The target is a bacteriophage SP-beta YorD domain-containing protein from Aneurinibacillus.

Target sequence: MVIQVHRVDKDGFYMEPVLIEQNDVIEDENIVTIDPPEGLYKPRWLDGEWLEGLTSEEIEEIKKTVPQEPDPIEQLQAENAALMMQVAQLEAKNEQQAGDTAFLILKNVELEAQATQTAQEQASLLMELTMKGVL

Starting antibody Fv, numbered sequentially along each chain: VH: QVQLVQSGAEVKKPGSSVKVSCKASGGIFSYYSISWVRQAPGQGLEYLGWIELEYGTTKYNEKFKGRVTITADKSTSTAYMELSSLRSEDTAVYYCARPLYNPYPGGGLYYWGQGTMVTVSS VL: DVVMTQSPLSLPVTLGQPASISCRSSQSLVDTNGNNLLYWFQQRPGQSPRRLIYKASNRDSGVPDRFSGSGSGTDFTLKISRVEAEDVGVYYCMQAPLILETFGQGTKLEIK

Structure prediction before any mutation:
Amino acid sequence: MVIQVHRVDKDGFYMEPVLIEQNDVIEDENIVTIDPPEGLYKPRWLDGEWLEGLTSEEIEEIKKTVPQEPDPIEQLQAENAALMMQVAQLEAKNEQQAGDTAFLILKNVELEAQATQTAQEQASLLMELTMKGVL
Amino acid sequence: QVQLVQSGAEVKKPGSSVKVSCKASGGIFSYYSISWVRQAPGQGLEYLGWIELEYGTTKYNEKFKGRVTITADKSTSTAYMELSSLRSEDTAVYYCARPLYNPYPGGGLYYWGQGTMVTVSS
Amino acid sequence: DVVMTQSPLSLPVTLGQPASISCRSSQSLVDTNGNNLLYWFQQRPGQSPRRLIYKASNRDSGVPDRFSGSGSGTDFTLKISRVEAEDVGVYYCMQAPLILETFGQGTKLEIK
Repeated sequence: MVIQVHRVDKDGFYMEPVLIEQNDVIEDENIVTIDPPEGLYKPRWLDGEWLEGLTSEEIEEIKKTVPQEPDPIEQLQAENAALMMQVAQLEAKNEQQAGDTAFLILKNVELEAQATQTAQEQASLLMELTMKGVL
Repeated sequence: QVQLVQSGAEVKKPGSSVKVSCKASGGIFSYYSISWVRQAPGQGLEYLGWIELEYGTTKYNEKFKGRVTITADKSTSTAYMELSSLRSEDTAVYYCARPLYNPYPGGGLYYWGQGTMVTVSS
Repeated sequence: DVVMTQSPLSLPVTLGQPASISCRSSQSLVDTNGNNLLYWFQQRPGQSPRRLIYKASNRDSGVPDRFSGSGSGTDFTLKISRVEAEDVGVYYCMQAPLILETFGQGTKLEIK
């Protein structure tokens, strides 16, 4: 029975399909029996798996010239990472707001005490002025 | 966006050759592969061959017994299919097509050219 | 060579009724990742083929949800839940696990 395997170059990059008999002995280390998954821009066989052989910068450059649909798994992973970053940012903002609120509460207590003292001083002054017939 | 634009229709005599071009726009040409498929009038689709564009590696349908030659020119982002020793049975629309992401043929054929009619008649 | 066999080859259907197209391969189309590398194409009159279904059951972007693919191994089915006038054309299955890809004979869908 004929099956398809894959030839890679010395750096692991995909080169070509190769048809062999199912029971053939594969002694060429540049032959890979695992099929490349969908979504890789430049498949590279490294350490027993197919990996993306382009850098993030190279992929971004391709996307500028050709809008392509992202791999569904990669898109979900990116969305999850973005959501986790959003949660972290909201938690940091929440902590800052809690601190701001605590500071404002303390200042309000100080201002209320000051206002009470001022009102007492005004009442004493008005009483004094009334007793002297000025008022 | 990706486009595959093929050369215009041709009328050829038996025994001659035809060379159909397929210009790819969008993306980086050498990161993909191009397949050639034909369709005789009123008939189904028939795979002719495949070329990987970085290394120039080709695979051909043995039915054509070496009459098909597939090449590519990276500088113009153009793939070519040449069919020699033309017969009346070679009258067909010839398409180029490629997978969505990379050269691996198992990704299927997503982008298709508009087709090139080749008519072989005396 | 992997032989792809479609049935029926001609499929007259009343508008609004379901349609079903069978595709059989002479050997398993499952790759080492467990995917069925079977593709469905639609060719409307005078147009290039258009991919509808990839990896047996996944619709491509822009393909109406009335189209669905199913099956595994050697037996696959394309279904149209409710045929519309724009669905007229020829439908092909294609195997991809073995270079040089092969197509089924095509199924011509027509409105009665």

All structures and effects on binding here are computed predictions, not measurements.

## Trial 1: light P97R

Light P97, in CDR-L3, hydrogen-bonds through its backbone to target Q4. The change to arginine improves predicted affinity. That bond goes, as does packing of light Y54 against target E38, but the arginine forms a salt bridge with target D35. A positive charge probably helps here because light D31 puts a like charge near that target aspartate. The working design takes on P97R.

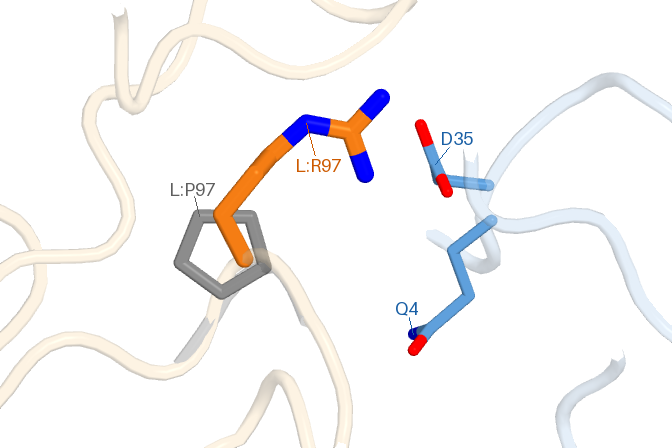
Light P97R with target Q4 and D35, the old binder laid onto the new pose; the old side chain is gray, the new one orange and the target residues blue. Dashes in these pictures mark polar contacts in a single prediction; a bond that most other predictions lack is treated as absent in the text.

## Trial 2: light I99N

Light I99, in CDR-L3, rests against target P17 and L19 and makes a backbone hydrogen bond to target Q4. With asparagine here, the binder is expected to bind less strongly. The bond survives, but the packing disappears, and heavy W50 and K59 lose contacts nearby. A polar amide likely suits this nonpolar patch poorly. Isoleucine stays.

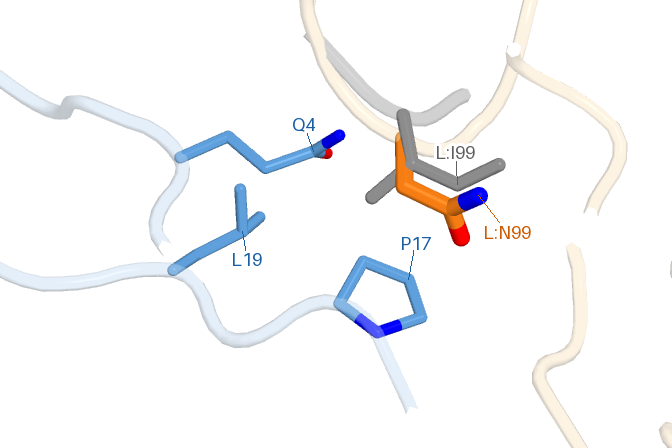
Light I99N with target Q4, P17 and L19.

## Trial 3: light D31H

Light D31, in CDR-L1, lies against target D35 despite their like charges. The histidine variant is predicted to bind far less tightly than the working design. Histidine still touches target D35 and hydrogen-bonds to the backbone of P36, but the pose shifts, and heavy W50, K59 and Y104 lose some packing. The ring may be too bulky for this spot, and the change is dropped.

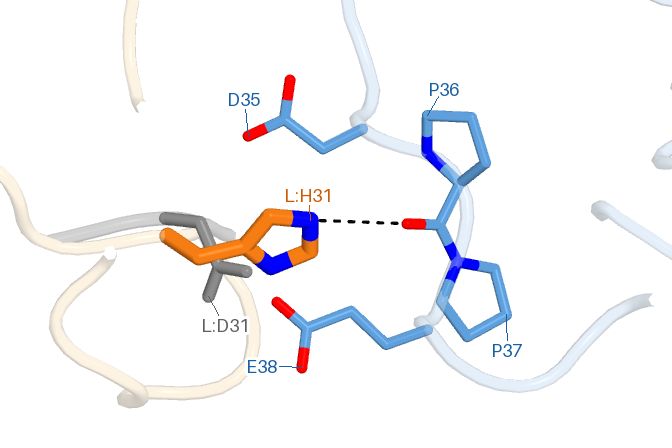
Light D31H with target D35 to E38, the old binder overlaid on the new pose.

## Trial 4: heavy Y31M

Heavy Y31, in CDR-H1, contacts target L54 and I62. The methionine variant is modelled as about as good a binder as the working design. It keeps both contacts and adds target Y41, suggesting that another large hydrophobic side chain can serve here. Tyrosine remains.

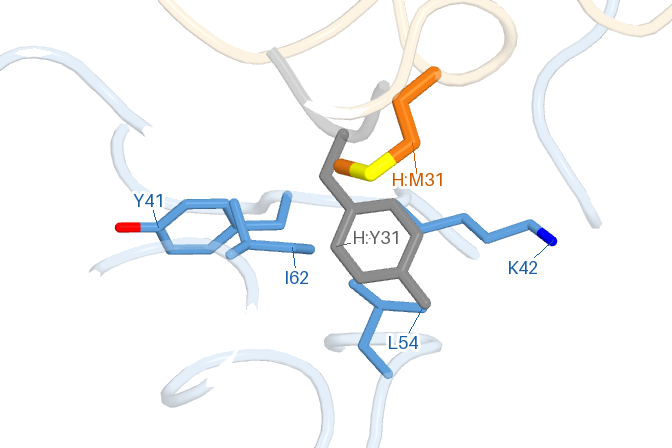
Heavy Y31M with target Y41, K42, L54 and I62.

## Trial 5: light T32Y

Light T32, in CDR-L1, sits against target D35 in a network of hydrogen bonds. Where T32Y is made, predicted affinity is roughly preserved. Tyrosine keeps only the bond from its own backbone, but it leans on target T33, while heavy Y104 gains a hydrogen bond to target D35. The gains plausibly offset the losses. Threonine stays.

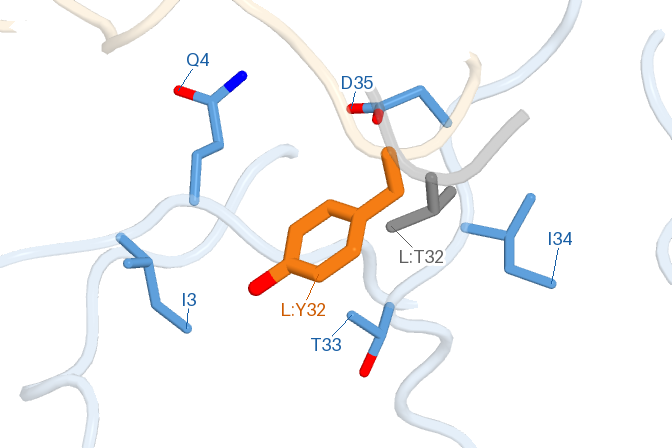
Light T32Y with target T33, I34 and D35.

## Trial 6: heavy Y104R

Heavy Y104, in CDR-H3, nestles among target H6, Y14 and P36. Arginine here weakens predicted affinity. It retains target Y14 and P36 and hydrogen-bonds to the backbones of P36 and P37, but loses H6 as the pose shifts. Even a new salt bridge from heavy E54 to target K42 does not compensate. The site seems to prefer the particular fit of tyrosine, which is retained.

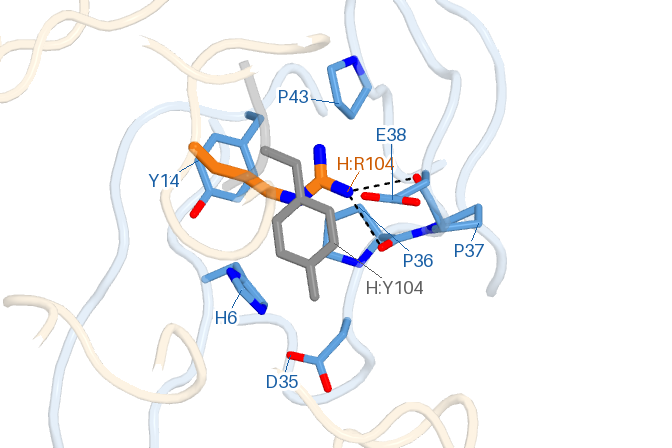
Heavy Y104R with target H6, Y14, P36 and P37.

## Trial 7: heavy F29Y

Heavy F29, in CDR-H1, has no consistent contact with the target. Given tyrosine instead, the binder is predicted to bind more strongly. The new residue hydrogen-bonds to the backbone of target Y41 and takes over target L54 and I62 from heavy Y31, which now bonds to the backbone of target Y14 and touches P43. The gain may owe more to this resettling of the loop than to any single contact. F29Y joins the working design.

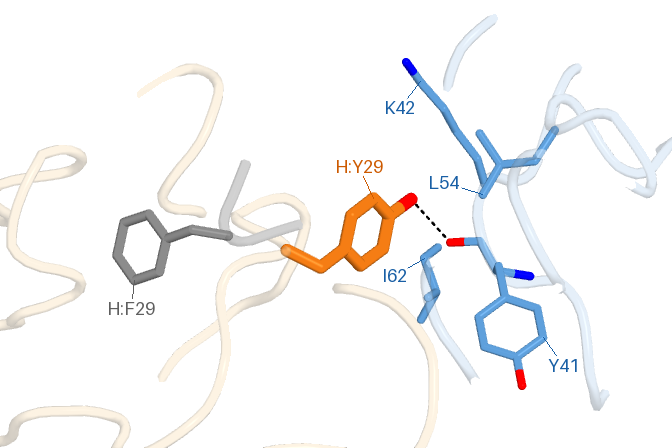
Heavy F29Y with target Y41, K42, L54 and I62.

## Trial 8: heavy K59M

Heavy K59, in CDR-H2, lies along target E16 and P17, forming a salt bridge with the first and a hydrogen bond to the backbone of the second. The methionine variant is computed to bind far less tightly than the working design. Only packing against target P17 remains, and heavy Y31 loses its new contacts. Methionine offers similar length without the charged amine, which is probably the key feature. Lysine stays.

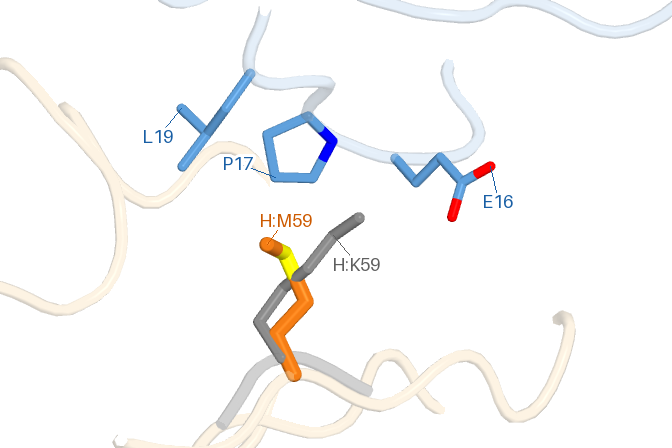
Heavy K59M with target E16, P17 and L19.

## Trial 9: heavy Y104F

This change removes the hydroxyl from heavy Y104, which meets target H6, Y14 and P36. The variant is a worse predicted binder than the working design. Phenylalanine touches the same residues, yet the pose shifts and heavy Y31 lets go of target Y14 and P43. The hydroxyl may help orient the loop, though the local contacts do not explain the loss. The change is set aside.

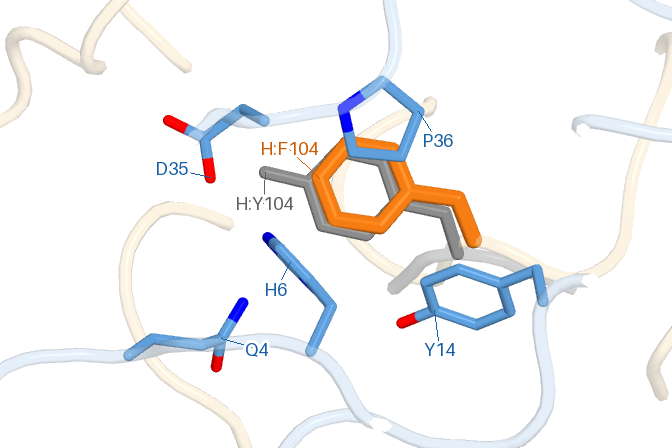
Heavy Y104F with target H6, Y14, D35 and P36.

## Trial 10: heavy Y55L

Heavy Y55, in CDR-H2, lies against target D9 and M15 and hydrogen-bonds to D9. Where leucine replaces it, predicted affinity falls. Leucine reaches only target M15, and heavy Y29 comes away from target L54 and I62. The likely cause is a side chain too short and nonpolar to engage the aspartate. Tyrosine is kept.

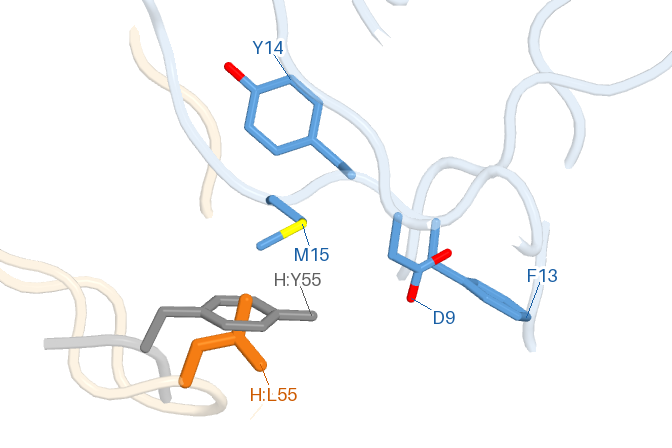
Heavy Y55L with target D9, F13, Y14 and M15.

## Trial 11: heavy E52N

Heavy E52, in CDR-H2, only grazes target M15. The change to asparagine improves computed affinity. Asparagine hydrogen-bonds to the backbone of target M15, and heavy P105 gains packing against target Y14. A short, neutral amide can donate a bond that a carboxylate cannot, which probably suits this exposed strand. E52N is carried forward.

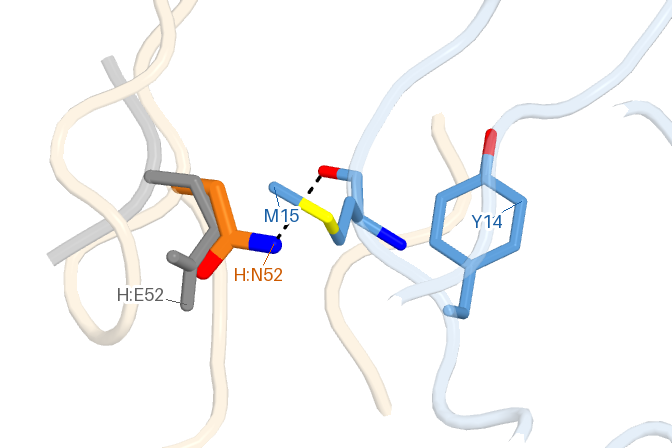
Heavy E52N with target Y14 and M15.

## Trial 12: heavy T58R

Heavy T58, in CDR-H2, makes marginal contact with target E16. With arginine here, the binder is expected to bind about as strongly. The arginine finds no lasting partner, so merely placing a positive charge near this glutamate appears insufficient. The working design is unchanged.

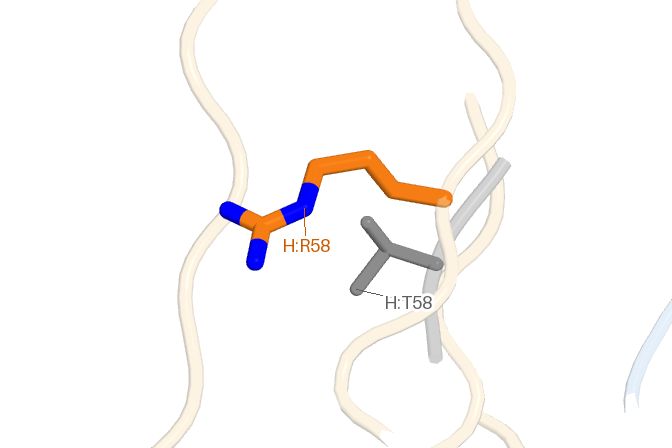
Heavy T58R, with no target residue close enough to draw.

## Trial 13: heavy G27K

Heavy G27, in CDR-H1, just brushes target T65. The lysine variant is predicted to bind about as tightly as the working design. Lysine holds no stable target contact and probably faces solvent. Glycine stays.

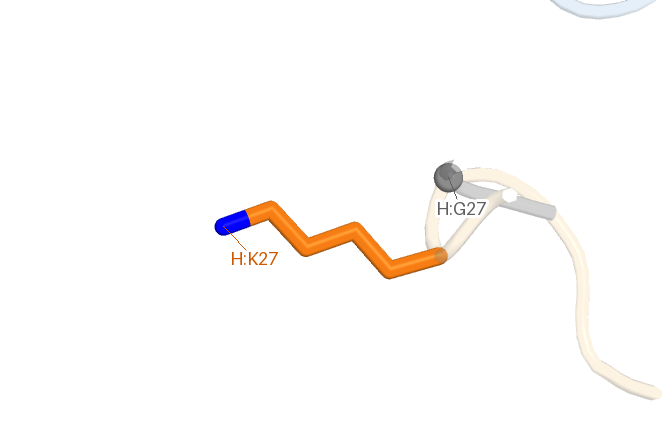
Heavy G27K, the old binder overlaid on the new pose, with no target residue near enough to show.

## Trial 14: heavy Y29E

Heavy Y29 now touches target Y41, L54 and I62 and bonds to the Y41 backbone. The glutamate variant is modelled as about as good a binder as the working design. Those contacts all lapse, while heavy I28 picks up target I62. The neighbor may partly compensate, and the direct contacts of heavy Y29 appear dispensable in this design. Tyrosine remains.

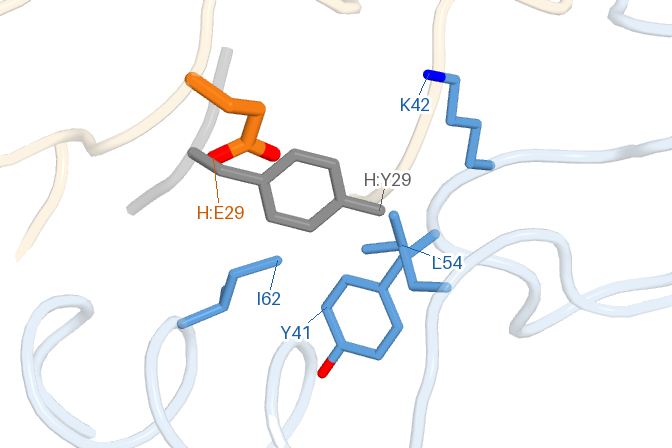
Heavy Y29E with target Y41, K42, L54 and I62.

## Trial 15: heavy G27E

Heavy G27, in faint contact with target T65, becomes glutamate. With this change, predicted affinity holds about level. Glutamate has no regular target partner, although heavy I28 gains contact with target I62. Tolerance of either charge suggests a peripheral position. The change is not kept.

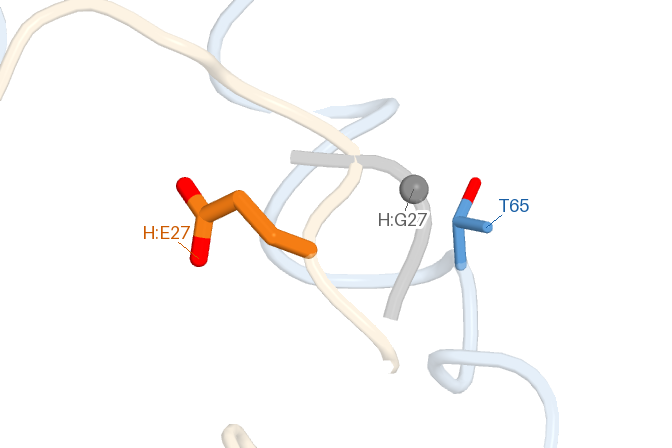
Heavy G27E with target T65.

## Trial 16: heavy Y55L

Heavy Y55, still engaging target D9 and M15, again becomes leucine, now with heavy N52 present. The change greatly weakens predicted affinity. Leucine again keeps only target M15, but this time the pose shifts. Heavy Y31 loses target Y14 and P43, and heavy W50 loses target E16. The tyrosine may help seat both heavy loops, and it stays.

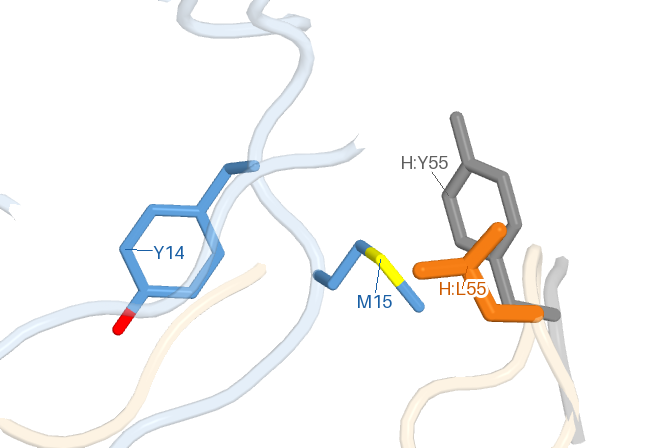
Heavy Y55L with target Y14 and M15, the old binder overlaid on the new pose.

## Trial 17: light D31Y

Light D31 still sits against the like-charged target D35. With tyrosine here, the binder is predicted to bind far less strongly. The new residue touches target D35, P36 and E38 and bonds to the P36 backbone, but the pose shifts and light T32 loses hydrogen bonds to target D35. As with histidine, a ring seems to gain its contacts by disturbing others. Aspartate stays.

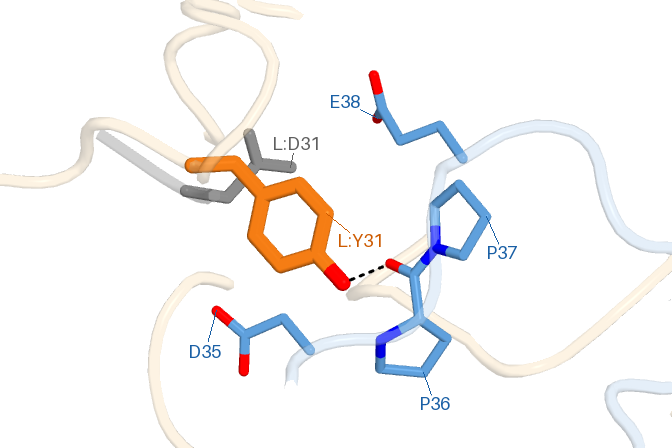
Light D31Y with target D35 to E38, the old binder overlaid on the new pose.

## Final design and what the predictions favor

The best design carries light P97R and heavy F29Y/E52N. Its interface is confidently modelled, and it is predicted to bind far better than the start.

Final sequence: VH: QVQLVQSGAEVKKPGSSVKVSCKASGGIYSYYSISWVRQAPGQGLEYLGWINLEYGTTKYNEKFKGRVTITADKSTSTAYMELSSLRSEDTAVYYCARPLYNPYPGGGLYYWGQGTMVTVSS VL: DVVMTQSPLSLPVTLGQPASISCRSSQSLVDTNGNNLLYWFQQRPGQSPRRLIYKASNRDSGVPDRFSGSGSGTDFTLKISRVEAEDVGVYYCMQARLILETFGQGTKLEIK

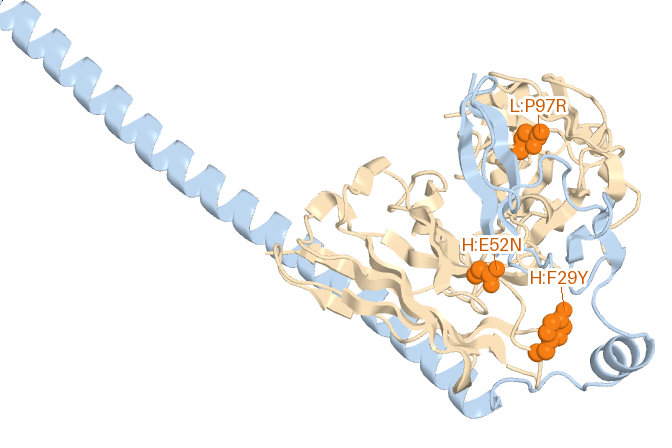
The final complex, with the target pale blue, the binder pale orange and the side chains that differ from the start as orange spheres.

Along the target strand from M15 to L19, the predictions favor a short neutral amide at heavy 52 for the M15 backbone, lysine at heavy 59 for E16 and P17, and hydrophobic isoleucine at light 99 for P17 and L19. They favor tyrosine at heavy 55, where it reaches target D9, and at heavy 104, against target H6, Y14 and P36, where even phenylalanine falls short. Around target D35, they favor a positive arginine at light 97 and the compact aspartate at light 31.

Heavy CDR-H1 is more forgiving. Tyrosine outperforms phenylalanine at position 29, though glutamate later does about as well. Heavy 27, 31 and 58 and light 32 tolerate the changes tried, with no predicted gain. The changes to avoid are rings at light 31, a polar amide at light 99, loss of the charge at heavy 59 and loss of tyrosine at heavy 55 or 104. Every change that shifts the pose here lowers predicted affinity, even when it adds contacts.